The surface covered by the binder was a largely hydrophobic patch, edged with acidic and amide side chains, where two helices and a loop met beside the strands of the target. That target was a DNA-binding response regulator from Pseudomonadota, and the binder was a 64-residue minibinder with two helices. All structures and binding outcomes described here were predicted by computation, and none came from an experiment.

Target sequence: MQNTTPTVFIVDDDPAVLDSLAMLITAQGMKTVTFPNAMEFLDGYQGNQICCLVLDIRMPQITGLALQEQLMERNISIPIVFITGHGDIEQCRRAFQTGAIDFLTKPIDQNRLIASLRRGIRISIQQHQQEEETQEVMSQLSRISGREREVLELVADGLSSKEIARELDLSPRTIEVHRANLFSKLGVDSLADLVRFYLKALEATGKKQRIDEEILLNEFPPNQ

Starting binder sequence: SDPPTPAGRRRAEAFLAELQRYAKRRIKALKEADASGKITPGQAKRLIQITKNRVQAFHNLFLP

This is the structural model for those sequences.
């Protein structure tokens, strides 16, 4: 419901900066929520939101870079735009090394700030869509039996029903039944869709060993 | 990062002017509330300073 409204979170210990950024960003049509420090952001962030985080690097107690690191430790993937009065190359390197969208020094170009926030929101939408696909895959996995899961793995490895039957010490006819059940339970009409489901299931469960080469080619196309 | 572009500077100057007009109206309203007893003089002083600080923070963030 309300979690689908894209939100820009702003964390800065200066109330005047929070107000100024919130007024500007709201004037650009984006919802804003402000926090005066990292601890209040961590306590107030509910998760499962399309968002982007504007973060001051220099804050008392917990710096912006330290907050970024804590979010990573909690497996919270939020696009971050840093704002600072000082353009230290080391801080910039650390921010991008940890996945920041942008690193802006004062005086800030408004167009660049807004463009970076919009890019961050697009990334957040993509991440949200990926999480929804993961949840659907996990739901589908829960509908198949352990034996059907074993058959799915061997089909994706390229084994025929006869080869799978030997591997699992079952009859070829039993394997054909399991294959039919997989197609029915997963709602797929082709071997290609079954293999595509298996690849999503590996990603969702963290088991990528058998298909690492194909995943790498999809992520790093040979032609650039 | 790069300094503001001419277009970005013009947008910041335009938004600053809007903030200054808003601040002028708000400060007037706070002075009237003080004079009528709706707020204390101390509250009025603090709220006026907060209003001025917002304008200055915008200037510091987006303008040289």
């Amino acid at each position: 419901m309300q979690n689908t409204t894209p939100t820009v979170f702003i964390v800065d210990d200066d109330p005047a900066v929070l107000d100024s950024l919130a007024m500007l960003i709201t004037a650009q049509g984006m919802k804003t929520v402000t926090f005066p420090n990292a601890m209040e952001f961590l306590d107030g962030y509910q998760g499962n939101q399309i968002c982007c985080l504007v973060l001051d690097i220099r804050m008392p107690q917990i710096t912006g870079l330290a907050l970024q690191e804590q979010l990573m430790e909690r497996n919270i993937s939020i696009p971050i735009v840093f704002i600072t009065g000082h353009g230290d190359i080391e801080q910039c390197r650390r921010a991008f090394q940890t996945g920041a969208i942008d690193f802006l020094t004062k005086p800030i170009d408004q167009n660049r700030l807004i463009a970076s926030l919009r890019r961050g929101i697009r990334i957040s939408i993509q991440q949200h869509q990926q999480e929804e696909e993961t949840q659907e895959v996990m739901s589908q996995l829960s509908r198949i039996s352990g034996r059907e899961r074993e058959v799915l793995e061997l089909v994706a490895d390229g084994l025929s029903s006869k080869e799978i039957a030997r591997e699992l010490d079952l009859s070829p006819r039993t394997i054909e039944v399991h294959r039919a059940n997989l197609f029915s339970k997963l709602g797929v009409d082709s071997l290609a869709d079954l293999v595509r489901f298996y690849l999503k299931a590996l990603e969702a469960t963290g088991k990528k060993q058998r298909i690492d080469e194909e995943i790498l080619l999809n992520e790093f196309p040979p032609n650039q | 990062s790069d300094p503001p572009t001419p277009a970005g500077r013009r947008r910041a100057e335009a938004f600053l002017a809007e903030l200054q007009r808003y601040a002028k109206r708000r400060i007037k309203a706070l002075k009237e509330a003080d004079a009528s007893g709706k707020i204390t003089p101390g509250q009025a002083k603090r709220l006026i300073q907060i209003t001025k600080n917002r304008v200055q923070a915008f200037h510091n963030l987006f303008l040289p």

The binder's second helix lay against the target helix bearing V17, S20 and L24 and reached the loop around I108. Its first helix met target M23, L24, A27 and N111, while its N-terminal loop ran past target T105, P107 and D109. Each design was made from and compared with the reference, meaning the best design up to that point, initially the starting sequence.

The first design combined R54Y and L61V in the second helix. R54 had formed a salt bridge with target D19, and L61 had rested against target V17, L21 and K106, sharing a backbone hydrogen bond with I108. The pair was predicted to diminish binding greatly. No reliable complex emerged, and the effects of losing the charge and shortening the leucine could not be separated.

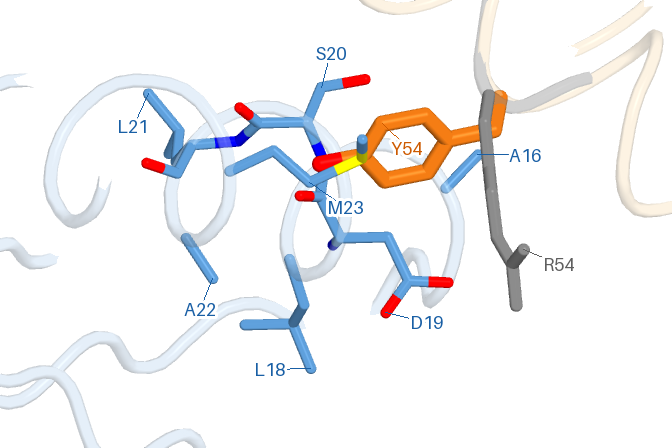
R54Y is overlaid on the reference pose near target D19, S20 and M23, with the old side chain gray, the new one orange and target residues blue. These views use one predicted model apiece and draw its polar contacts as dashes; the text follows the consensus of the predictions, so the two can differ.

The next design carried R54M alone, replacing the arginine paired with target D19 by a flexible, uncharged side chain. This was predicted to be severely damaging. The binder could not be placed with confidence, which suggested that this sequence depended on a positive partner for D19.

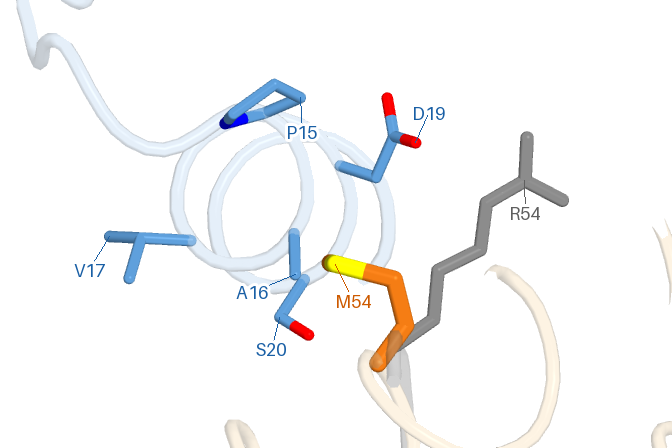
R54M is overlaid on the reference pose beside target A16, D19 and S20.

In the first helix, R11A shortened an arginine that had leaned on target N111 and hydrogen-bonded to it. The substitution was predicted to diminish binding sharply. No dependable pose remained, plausibly because alanine had neither the reach nor the donor groups to engage that amide.

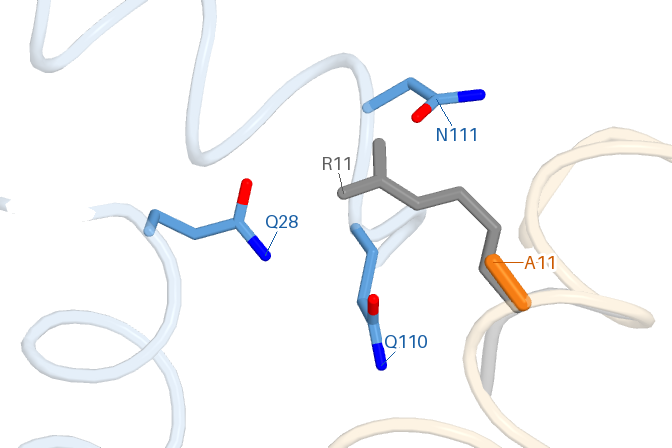
R11A is superimposed on the reference pose near target Q28, Q110 and N111.

P4W put a large aromatic ring in the N-terminal loop, where proline had nestled against target P107 and D109. It was predicted to be very damaging, and the binding mode became uncertain. The loop may have needed proline's compact shape or its constraint on the backbone.

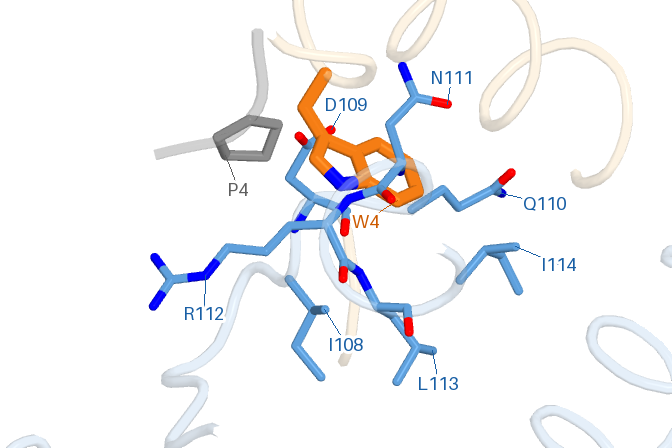
P4W is overlaid on the reference pose alongside target residues I108 to I114.

Another design, P4D, exchanged the same proline beside target P107 and D109 for a small acid. Binding was predicted to diminish greatly, with no convincing complex. Repulsion from D109 was possible, but the similar result with tryptophan pointed toward the loss of proline itself.

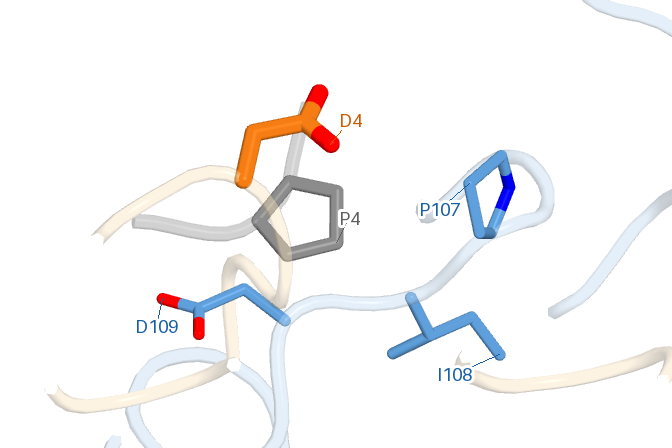
P4D is superimposed on the reference pose next to target P107, I108 and D109.

A12S and I50R changed both helices together. A12, in the first, had only grazed target Q110, and I50, in the second, had made no consistent contact. The combination was predicted to boost binding substantially and became the reference. S12 hydrogen-bonded to target Q110, binder R11 also engaged Q110, and R50 took over the salt bridge to target D19 from R54. Better pairing with the polar rim of the site probably explained the gain, though neither substitution could be credited alone.

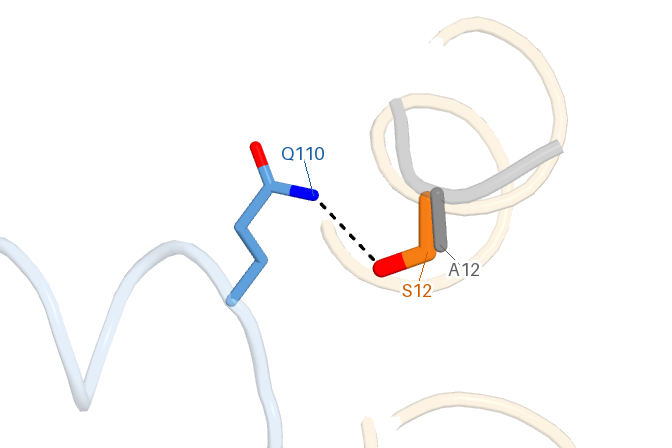
A12S is shown with target Q110.

With S12 and R50 carried forward, F62V shrank a residue at the end of the second helix that had sat among target L21, L24, I108, Q110 and L113. The change was predicted to be highly damaging. No trustworthy pose was found, and valine was probably too short to fill this mostly hydrophobic pocket.

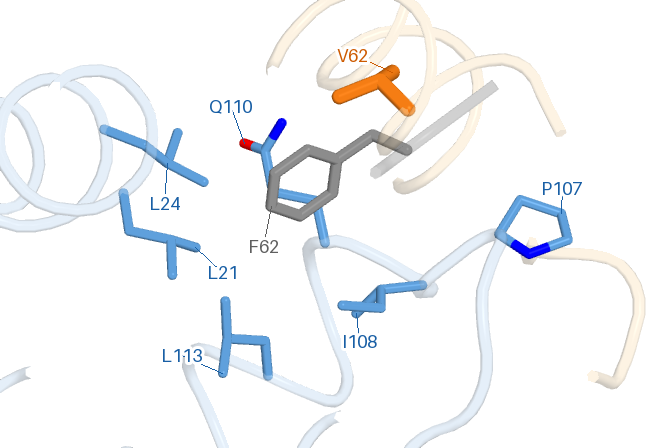
F62V is overlaid on the reference pose among target L21, L24, I108 and L113.

A7E and S12T came together in the first helix, where A7 had brushed target N111 and S12 had hydrogen-bonded to target Q110. They were predicted to diminish binding markedly. Both new residues kept those contacts, but binder R11 lost its hydrogen bonds to target Q28 and Q110 and no longer lay against Q110. The glutamate may have drawn R11 away, or threonine's extra methyl group may have crowded it.

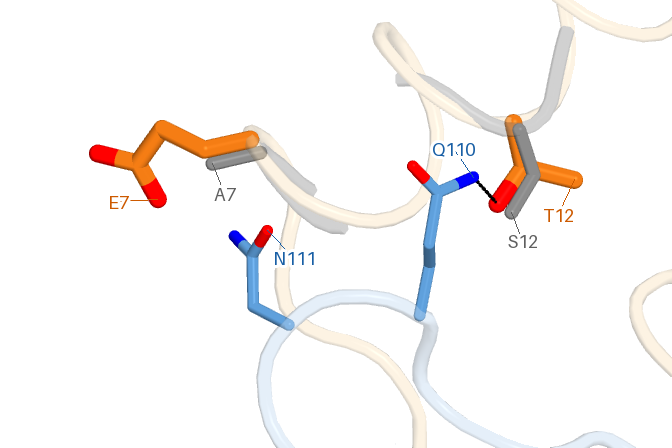
S12T and A7E are shown with target Q110 and N111.

The following design paired R54K with F62V. R54 had by then been lying along target D19, S20 and M23, while F62 had occupied the pocket around target L21 and L113. The pair was predicted to be severely damaging and gave no reliable complex. Since F62V alone had done the same, little could be learned about the lysine.

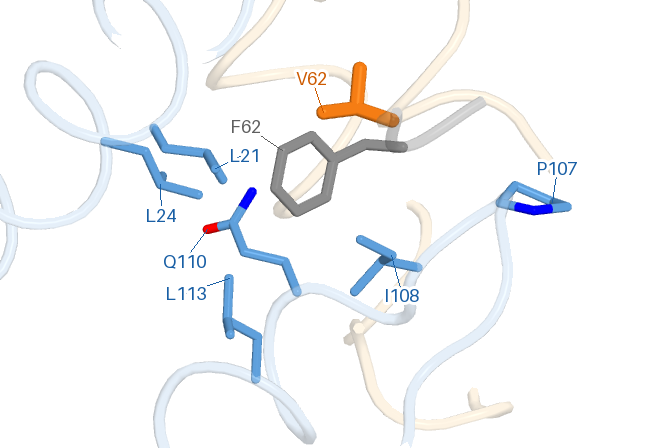
F62V from the paired design is overlaid on the reference pose near target L21, L24, I108 and L113.

F62N placed a small amide where the ring had met the target's leucines and I108. It was predicted to diminish binding greatly, leaving the binder's placement unresolved. Burying a polar group is costly, and together with the valine result this suggested a need for hydrophobic bulk.

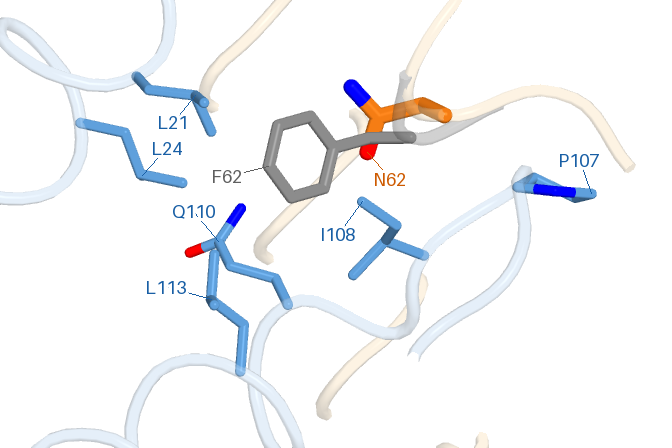
F62N is superimposed on the reference pose among target L21, L24, I108 and L113.

P4D and L61V were then combined, altering the proline against target P107 and D109 and the leucine against target V17, L21 and K106. This design was predicted to be very damaging, and no credible pose resulted. P4D had been harmful by itself in the starting sequence, so the cost of valine at position 61 remained unknown.

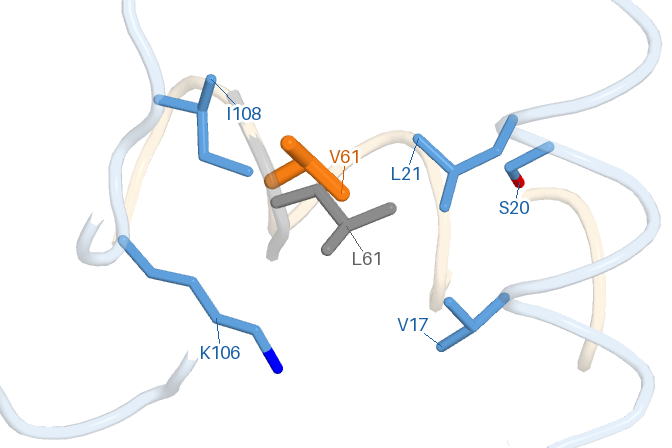
L61V is overlaid on the reference pose near target V17, L21, K106 and I108.

R54M was next made in the reference containing S12 and R50, where R54 had contacted target D19, S20 and M23. The substitution was predicted to be advantageous, and this design became the reference. Methionine kept those contacts, and binder F15 gained one with target M23. The contrast with the earlier R54M design probably arose because R50 now paired with D19, freeing position 54 for a nonpolar side chain.

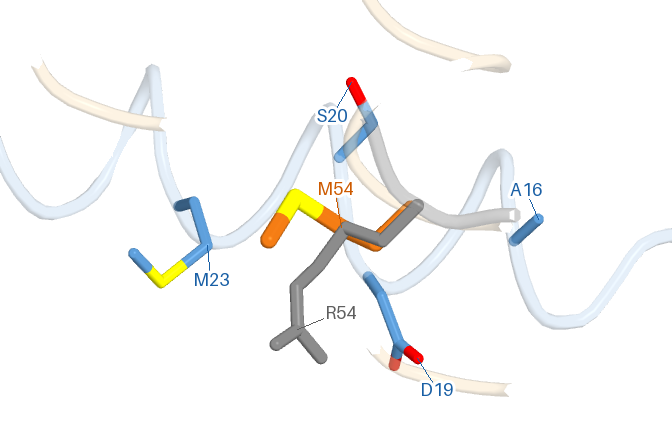
R54M is shown with target A16, D19, S20 and M23.

With M54 retained, L19W enlarged a residue of the binder's first helix that had touched target M23. Binding was predicted to diminish steeply. Tryptophan reached target S20 as well as M23, but binder F15 lost its contact with M23. The bulky ring may have disrupted the close fit around that methionine.

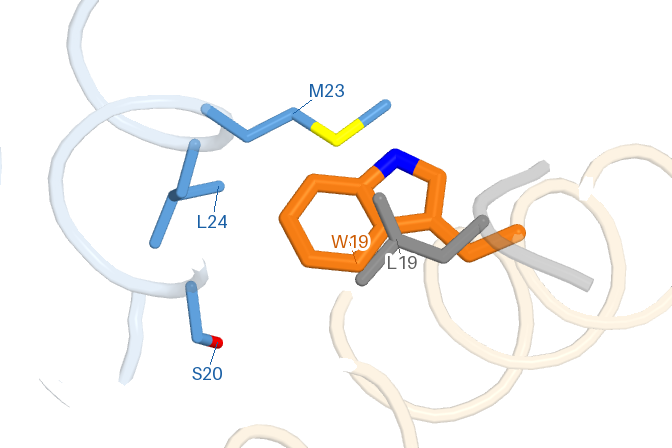
Binder L19W is shown beside target S20, M23 and L24.

L61F introduced an aromatic ring where leucine had fitted against target V17, L21 and K106. It was predicted to be damaging, though less so than the earlier losses. Phenylalanine kept target V17, K106 and the backbone hydrogen bond to I108, and added packing against I83 and I108, but gave up L21. Leucine's branched shape seemed to suit this recess better than a flat ring.

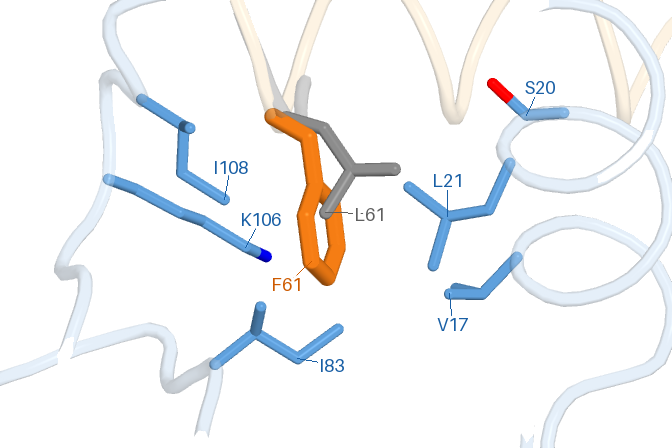
L61F is shown among target V17, L21, I83, K106 and I108.

G8E and A57R replaced small residues with charged ones. G8, in the first helix, had skimmed target D109, Q110 and N111, and A57, in the second, had sat against target A16 and V17. Together they were predicted to diminish binding greatly. The binder adopted a different pose, with R57 hydrogen-bonded to the backbone of target D157 and touching G158, while E8 found no lasting partner. The original interface probably lacked room for one or both larger side chains.

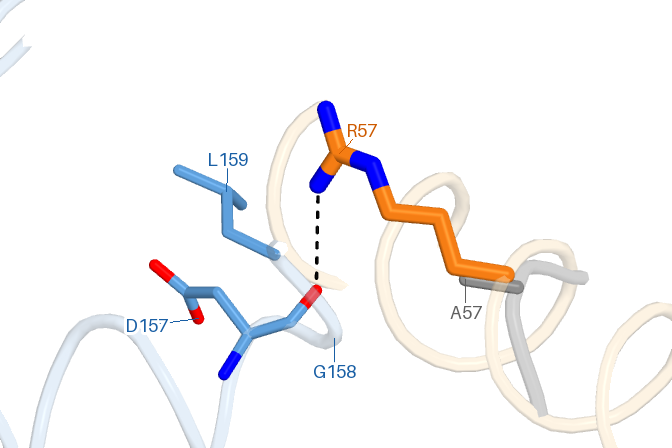
A57R is shown near target D157, G158 and L159, with the reference binder laid onto the new pose.

In the C-terminal loop, L63M changed a residue that had made only glancing contact with target P107. It was predicted to be tolerated, with binding essentially unchanged, and was not carried forward. Methionine touched P107 just as lightly, consistent with a peripheral position. Binder L61 lost its contact with target V17 without an evident penalty.

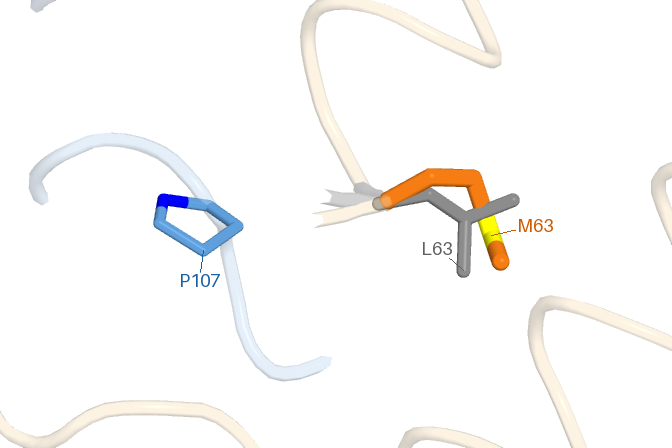
L63M is shown next to target P107.

The best design overall carried A12S, I50R and R54M. Its interface was modelled with confidence, and it was predicted to bind far better than the starting sequence.

Final binder sequence: SDPPTPAGRRRSEAFLAELQRYAKRRIKALKEADASGKITPGQAKRLIQRTKNMVQAFHNLFLP

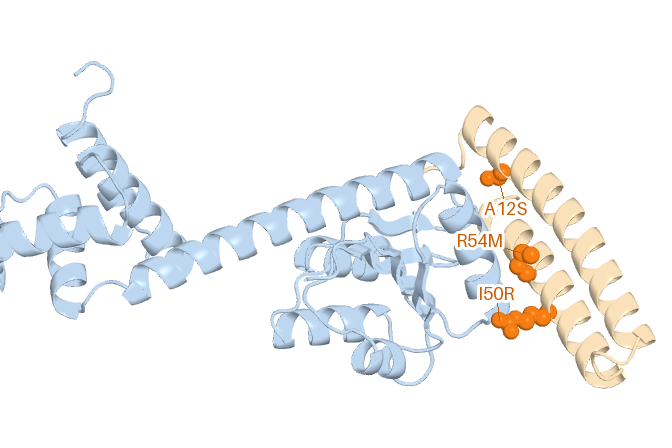
The final complex is shown with the target pale blue, the binder pale orange and the side chains from A12S, I50R and R54M as orange spheres.

Taken together, the predictions favored a closely fitted hydrophobic center. Binder F62 supplied a large ring for the pocket of target L21, L24, I108 and L113, and leucine was preferred to phenylalanine at position 61. Binder F15, L19, Y22 and M54 surrounded target M23, with F58 against target L24 and the small A57 against target A16 and V17.

At the rim, the predictions favored proline at binder position 4, arginine at 11 for target Q28, Q110 and N111, and the combination of serine at 12 for Q110 with arginine at 50 for D19. Methionine at 54 helped only once that combination was present. They argued against leaving target D19 without a positive partner, shrinking binder F62 or R11, replacing P4, or putting larger rings at 19 or 61, and against the pairs A7E with S12T and G8E with A57R.